# Redesigning a nanobody against an HTH iclR-type domain protein

The target was an HTH iclR-type domain-containing protein from Rhodobacterales.

Target sequence: MNDIRARLDGVRREIEKLKAQESLLLDMLDETPAPKQVRAAKGSVKTTVLDLLDEVGRSGLNAATAVDLAKEKGIDLERGSVSSLLSRLKTDGIVTYDGSAYRLKKFTEMPGITPLRTSSDRSF

Starting nanobody (both chains numbered sequentially, without an antibody scheme): QVQLVESGGGLVQAEGSLRLSCLVSGDTSRTYSIGWYRQAPGKQREFVARIFSSGHLNYADSVRGRFTISKDNSKKTLYLQMGSLQPEDTAVYYCRLASYYDYWGQGTQVTVSS

A model of the two together, with the target as the first chain:
């Protein structure tokens, strides 16, 4: 256990070093756009993930997709935290899960057909 | 380090179809997503469609059901199949590769006549 964790930490440090070297070389080439600055979410992870869910709409997202979409926006989300949050949002009834993707409830209507009936209509 | 070259734009009549291509060259190992954006005259650039590195697809509501994004990794080419085209689809279409760096192509003009 300790040996595997130490190996992982070493690999992570080497990745960070290589990223820094890559950024420097790209700046030296002049022809490559400046790298994005990746930062932690300014608000809560919940607020960020809800904004991402709203952006992707009916396509939905999973934790990996949410991390990638956040990185497009210069936001670094921890995948485990996103995964736990999506599960909680599902339990709280805020999102639905179809076996591959989470969606805000408002985006889970049947494709191409708007339901003709609501719970209020059923009351009649 | 990444270059994107769009092609396939042109003039097409309403209800017609068009297929855009985006040839990708360079190091794509750290890609978060690849996709299409468009900009109509006098408007801000808007999202059209993208493929995340996981393979998950995302479409703007305005094109869902009419446009299909796909890629061929062996040809390093991203595609946008556009069907049921309308005059409001007239725009310059840009290929974007999102990674540590944002890469954009030069754009290809699509004009839909009524």

Every structure and binding effect described here was predicted by computer rather than measured.

## Round 1: N58T

The replacement N58T ranked far worse than the starting design, which remained the baseline. In the binder's CDR2, N58 had rested against target V56 and S59, hydrogen bonding to S59 and to the V56 backbone. The variant could not be placed confidently on the target. Threonine is shorter and branched, and may have been unable to reach the same partners.

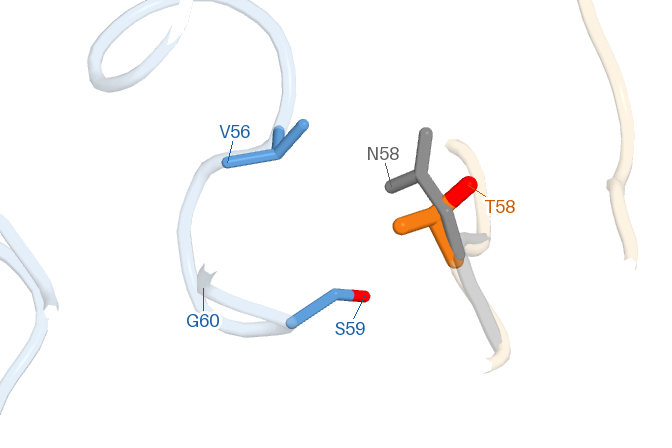
N58T overlaid on the earlier pose near target V56, S59 and G60, with the old side chain gray, the new one orange and target residues blue. Dashes in these pictures mark polar contacts in a single prediction; the text follows the consensus of the predictions, so the two can differ.

## Round 2: R96G

R96G also ranked far worse. The binder's R96, at the base of CDR3, had formed a salt bridge with target E72 while lying near the similarly charged target K36. No reliable binding mode emerged with glycine. Removing the charge and the entire side chain together may have cost both attraction and support for the loop.

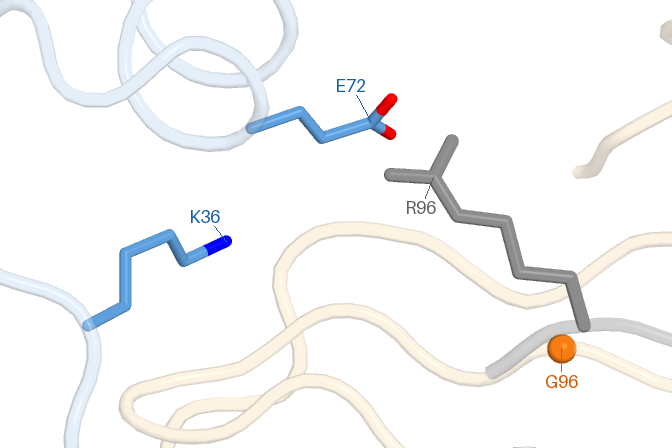
R96G beside target K36 and E72.

## Round 3: N58S and R96N

Together, N58S and R96N ranked far below the baseline, and the predicted complex was uncertain. Serine shortened the CDR2 side chain that had reached target V56 and S59, while asparagine removed the CDR3 charge facing target E72. Either replacement could have been responsible.

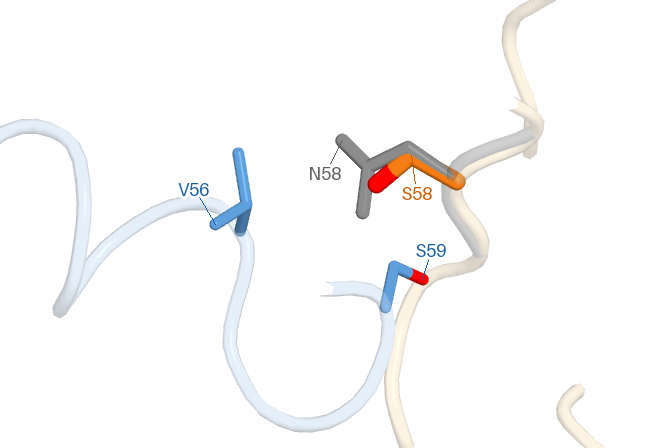
N58S overlaid on the earlier pose near target V56 and S59.

## Round 4: D102R

With D102R, the design ranked worse. The binder's CDR3 aspartate had lain against target K36 in a salt bridge. The arginine variant had no dependable placement, plausibly because a positive charge now faced that lysine.

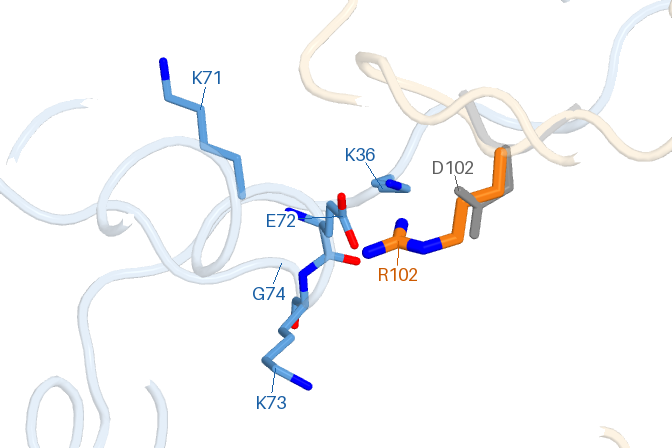
D102R overlaid on the earlier pose near target K36, K71, E72 and K73.

## Round 5: Y59I

Y59I ranked better and became the baseline. This CDR2 position hydrogen bonded to target S59 through its backbone with either side chain, so the local contact did not explain the gain.

The binder shifted, however, and its H56 gained packing against target L61. Its R96 moved away from the like charge of target K36, while its S99 lost a backbone bond to K36 and its Y101 left target P35. The benefit may have come from this repositioning.

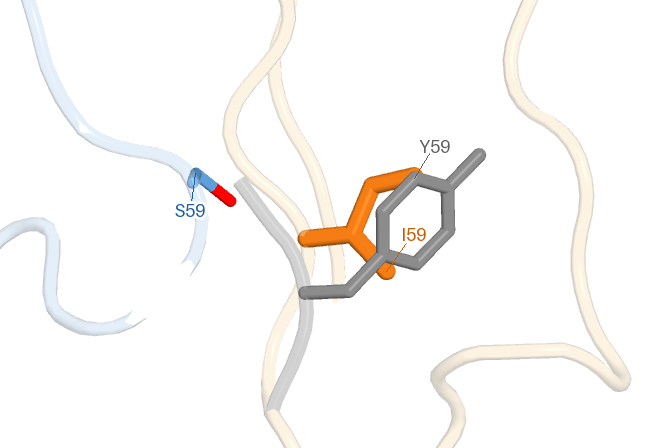
Y59I beside target S59.

## Round 6: F52I and Y100H

The pair F52I and Y100H ranked far worse. The binder's F52, in CDR2, had covered target helix residues T65 and L69, and its Y100, in CDR3, had leaned on target K19. The variant's position could not be established. Isoleucine may have covered the helix less well than a flat ring, but its effect was not separated from that of the histidine.

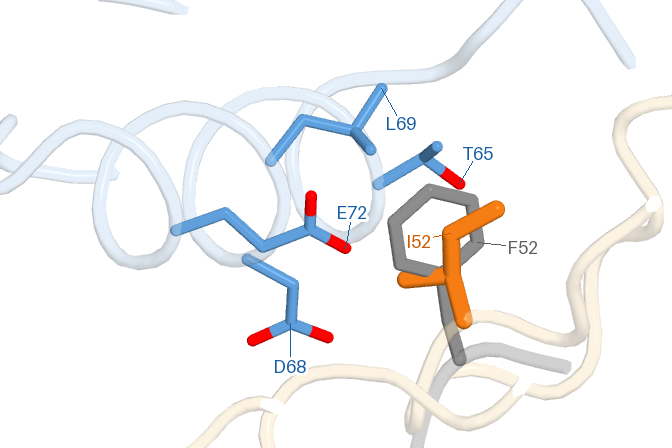
F52I beside target T65, D68, L69 and E72.

## Round 7: S54N and A98H

Combining S54N with A98H ranked the design far worse, with no trustworthy model of the complex. The binder's S54, in CDR2, had hydrogen bonded to target T65, and its A98, in CDR3, had sat against target E72. Both replacements added bulk at close contacts, so crowding at either was a possible cause.

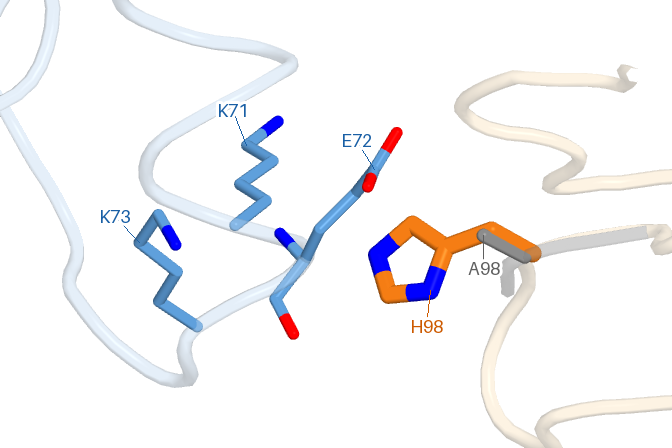
A98H overlaid on the earlier pose near target K71, E72 and K73.

## Round 8: Y100F

Y100F left the ranking about the same and was not kept. The CDR3 tyrosine had rested on target K19, whereas phenylalanine only grazed target K36 in a shifted pose. Neither the hydroxyl nor the K19 contact appeared essential.

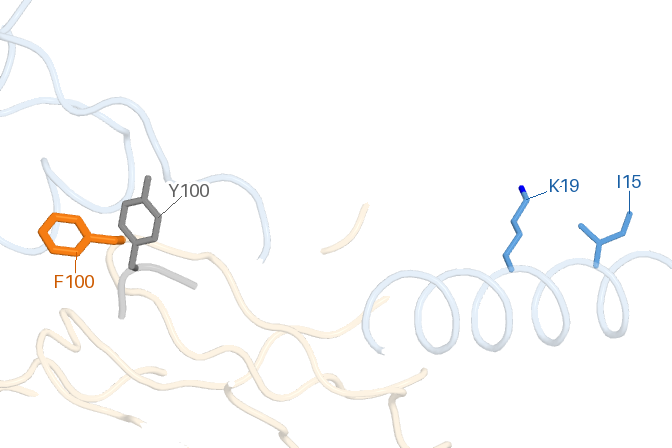
Y100F with target I15 and K19.

## Round 9: F52Y and S54N

The CDR2 replacements F52Y and S54N ranked far worse, leaving the binder's placement in doubt. One added a hydroxyl to the ring covering target T65 and L69, and the other enlarged the serine bonded to T65. S54N had now appeared in two poorly ranked pairs, which cast suspicion on it without isolating it.

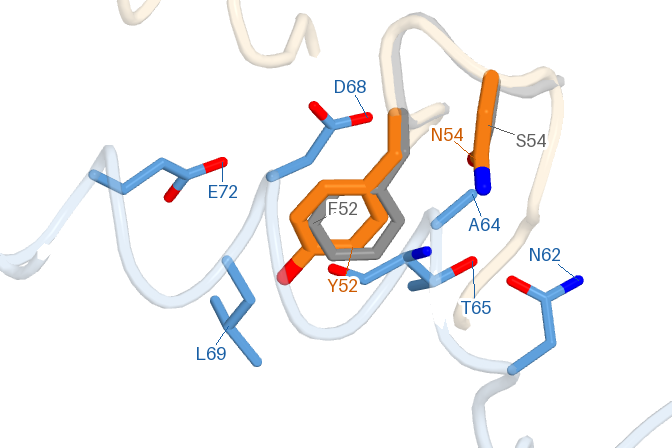
F52Y and S54N overlaid on the earlier pose near target A64, T65, D68 and L69.

## Round 10: S33G and R96K

S33G with R96K ranked far worse. Both binder positions had engaged target E72, S33 from CDR1 by a hydrogen bond and R96 from CDR3 by a salt bridge. No convincing arrangement was found for the variant. Glycine lacks the hydroxyl, and lysine has a different bonding geometry from arginine, so E72 may have been left poorly held.

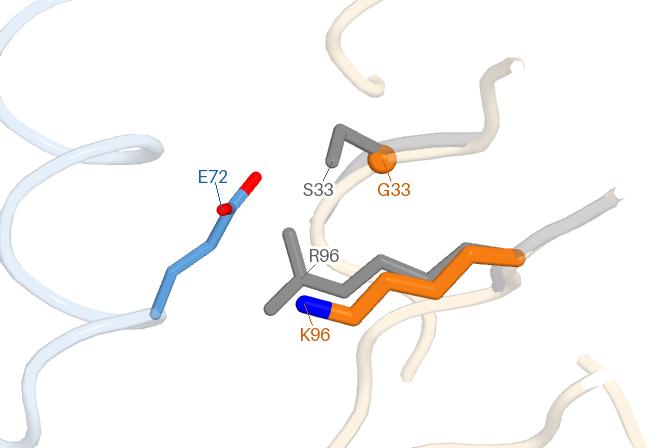
S33G and R96K overlaid on the earlier pose near target E72.

## Round 11: R96K and A98S

R96K with A98S ranked better, and both CDR3 replacements joined the baseline. The binder's K96 made no persistent target contact, giving up the salt bridge to target E72. Its S98 lay against E72 as alanine had, and added a hydrogen bond to target K36. As the pose moved, binder S99 and Y100 formed backbone bonds with K36, and binder Y101 gained packing on target P33.

Closer pairing with the target loop may have outweighed the lost bridge, though neither replacement was tried alone. Lysine was evidently acceptable in this setting, suggesting that S33G had contributed to the previous round's drop.

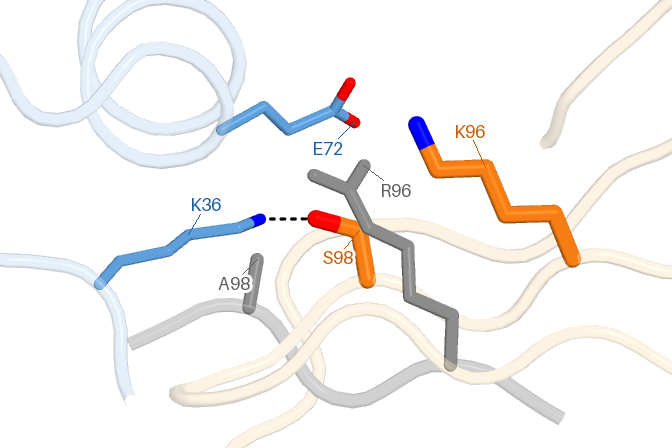
R96K and A98S beside target K36 and E72.

## Round 12: T31S and Y32T

In CDR1, T31S and Y32T together ranked worse. The binder's T31 had only brushed target F124, and serine found no lasting partner. Its Y32 had lain across target K71 and E72, whereas threonine touched D68 and E72 and hydrogen bonded to the latter. The pose changed, and binder S98 lost its bond to target K36. The new hydrogen bond apparently did not make up for these losses.

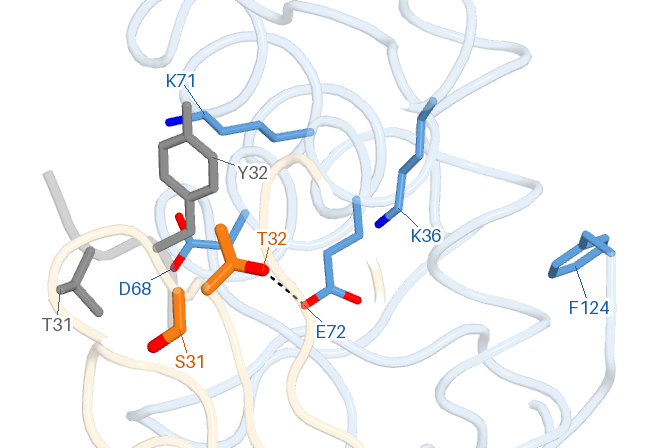
T31S and Y32T near target K36, D68, K71, E72 and F124.

## Round 13: S54Y and Y101F

A design carrying S54Y and Y101F ranked far worse and could not be positioned reliably. In CDR2, a large ring replaced the serine bonded to target T65. In CDR3, the ring lying along target T32, P33, A34 and P35 lost its hydroxyl. Crowding at binder position 54 seemed the likelier cause, although the pair could not prove it.

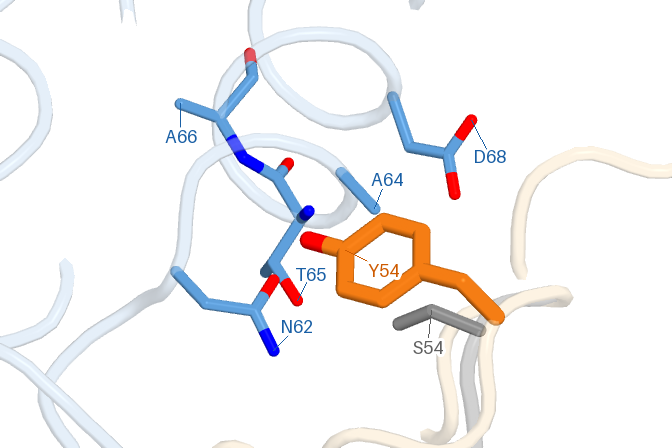
S54Y overlaid on the earlier pose near target A64, T65 and D68.

## Round 14: R50D and N58Q

R50D and N58Q, both in CDR2, ranked far worse. The binder's R50 had formed salt bridges with target E55 and E72, where aspartate would be expected to repel. Glutamine lengthened the amide that had fitted against target V56 and S59. The modelled complex was too uncertain to show which mattered more.

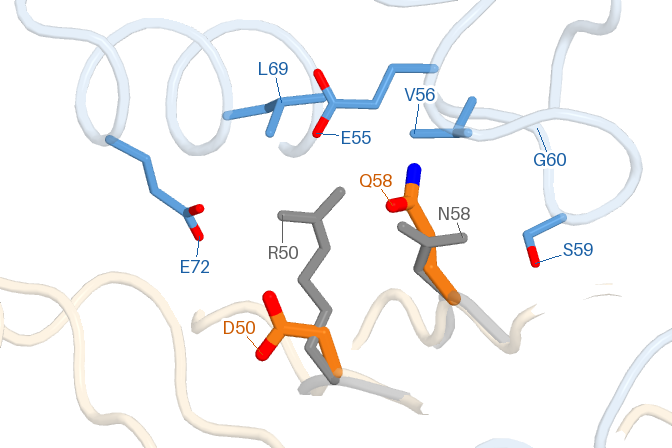
R50D and N58Q overlaid on the earlier pose near target E55, V56, S59 and E72.

## Round 15: S99T

The ranking hardly moved with S99T, and the baseline stood. This CDR3 position bonded to target K36 through its backbone, which threonine did equally well. Binder Y103 gained contact with target P33, without evident benefit.

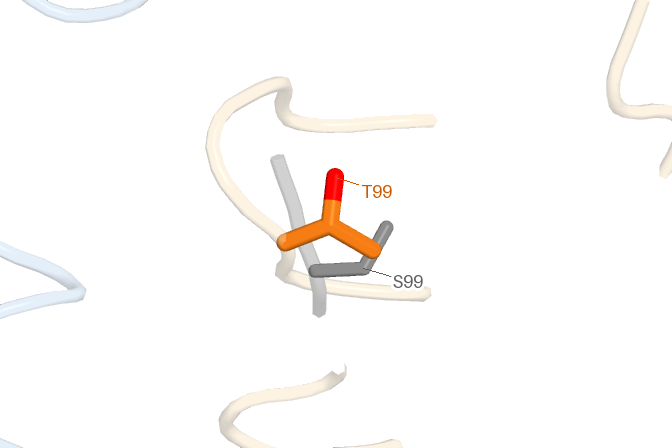
S99T, with no target residue close enough to be drawn.

## Round 16: S99A and Y100D

S99A and Y100D ranked far worse. Both CDR3 positions kept their backbone bonds to target K36, so the contacts did not account for the drop. One possibility was that a charged aspartate suited the neighbourhood of target P35 poorly.

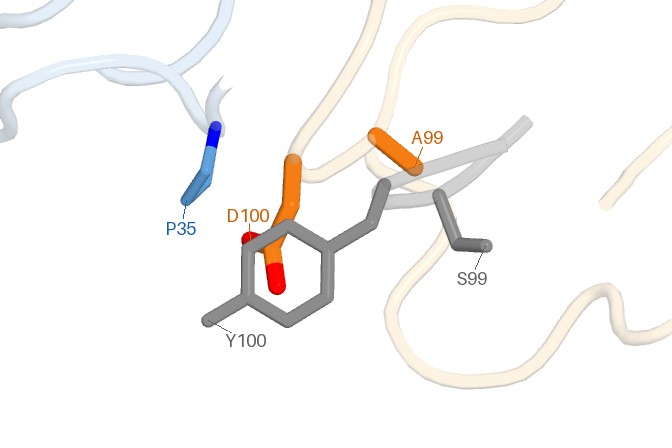
S99A and Y100D near target P35.

## Round 17: H56G and Y100I

With H56G and Y100I, the design ranked better and became the baseline. In CDR2, H56 had bonded to the backbone of target S59 and G60 and rested on G60, L61 and T65, whereas glycine merely skimmed T65. Nearby, binder F52 gained packing on target D68, and binder S54 gained packing on target A64 and a backbone bond to D68. Binder S53 lost its own bond to D68.

In CDR3, I100 kept the backbone pairing with target K36 and added nonpolar contact with target P35. Removing the histidine may have let CDR2 settle against the helix while isoleucine fitted the proline, but their contributions were not separated.

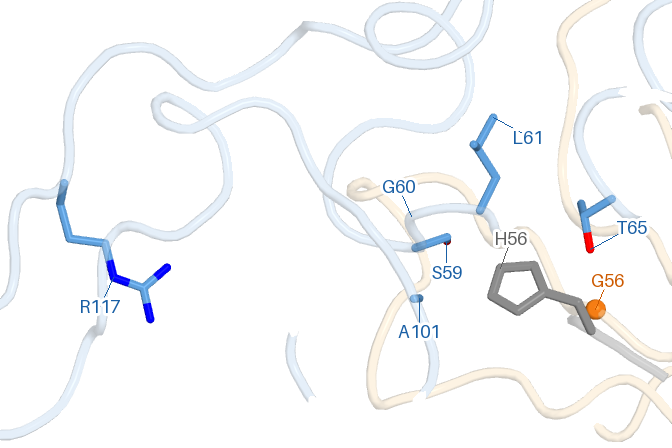
H56G near target S59, G60, L61 and T65.

## Round 18: Y101F

Y101F ranked about level with the baseline and was not adopted. The CDR3 tyrosine had stretched along target T32 to P35, while phenylalanine retained only P35. The pose shifted and binder S53 gained a backbone bond to target D68, perhaps in compensation. This tolerance pointed further toward S54Y as the problem in round 13, although the baseline had since changed.

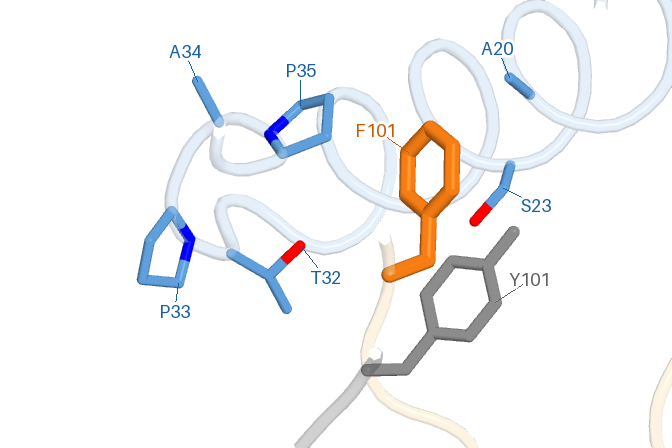
Y101F near target T32, P33, A34 and P35.

## The final design

The best design came from round 17 and carried H56G, Y59I, R96K, A98S and Y100I. It ranked far better than the start, and its interface was predicted with confidence.

Final sequence: QVQLVESGGGLVQAEGSLRLSCLVSGDTSRTYSIGWYRQAPGKQREFVARIFSSGGLNIADSVRGRFTISKDNSKKTLYLQMGSLQPEDTAVYYCKLSSIYDYWGQGTQVTVSS

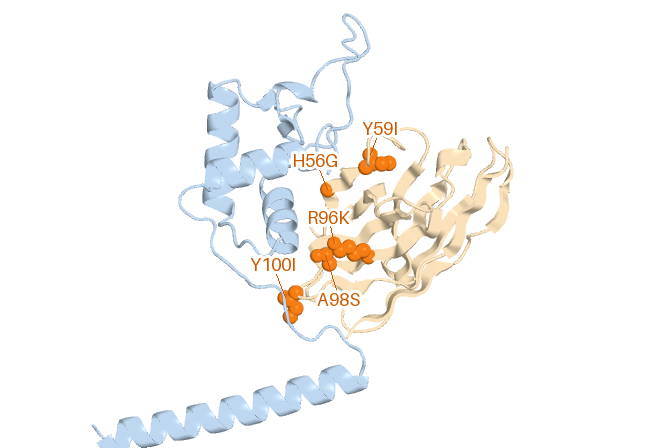
The final complex, with the target pale blue, the binder pale orange and side chains that differ from the start as orange spheres.

## What this target wants from a binder

Along the target's helices, the predictions favored a positive binder R50 between E55 and E72, a small hydroxyl at binder 33 facing E72, and aromatic rings at binder 32 and 52, covering K71 and E72 and the T65 to L69 surface respectively. A small serine at binder 54 suited T65 and D68. Much of this evidence came from paired replacements, whereas a lone replacement supported asparagine at binder 58 against target V56 and S59.

At the target's T32 to K36 loop, the predictions favored backbone bonding from binder 99 and 100, a serine at 98 and an aspartate at 102 for K36, and nonpolar surface at 100 and 101 for the prolines. Binder 96 accepted a long basic side chain even without a salt bridge. Isoleucine at 59 and, alongside I100, glycine at 56 seemed to help indirectly.

The predictions argued against reversing the charges at binder 50 or 102, replacing N58, or shrinking position 96. Less certainly, they disfavored large side chains at 54 or 98, aspartate at 100, and losing the S33 hydroxyl or the rings at 32 and 52.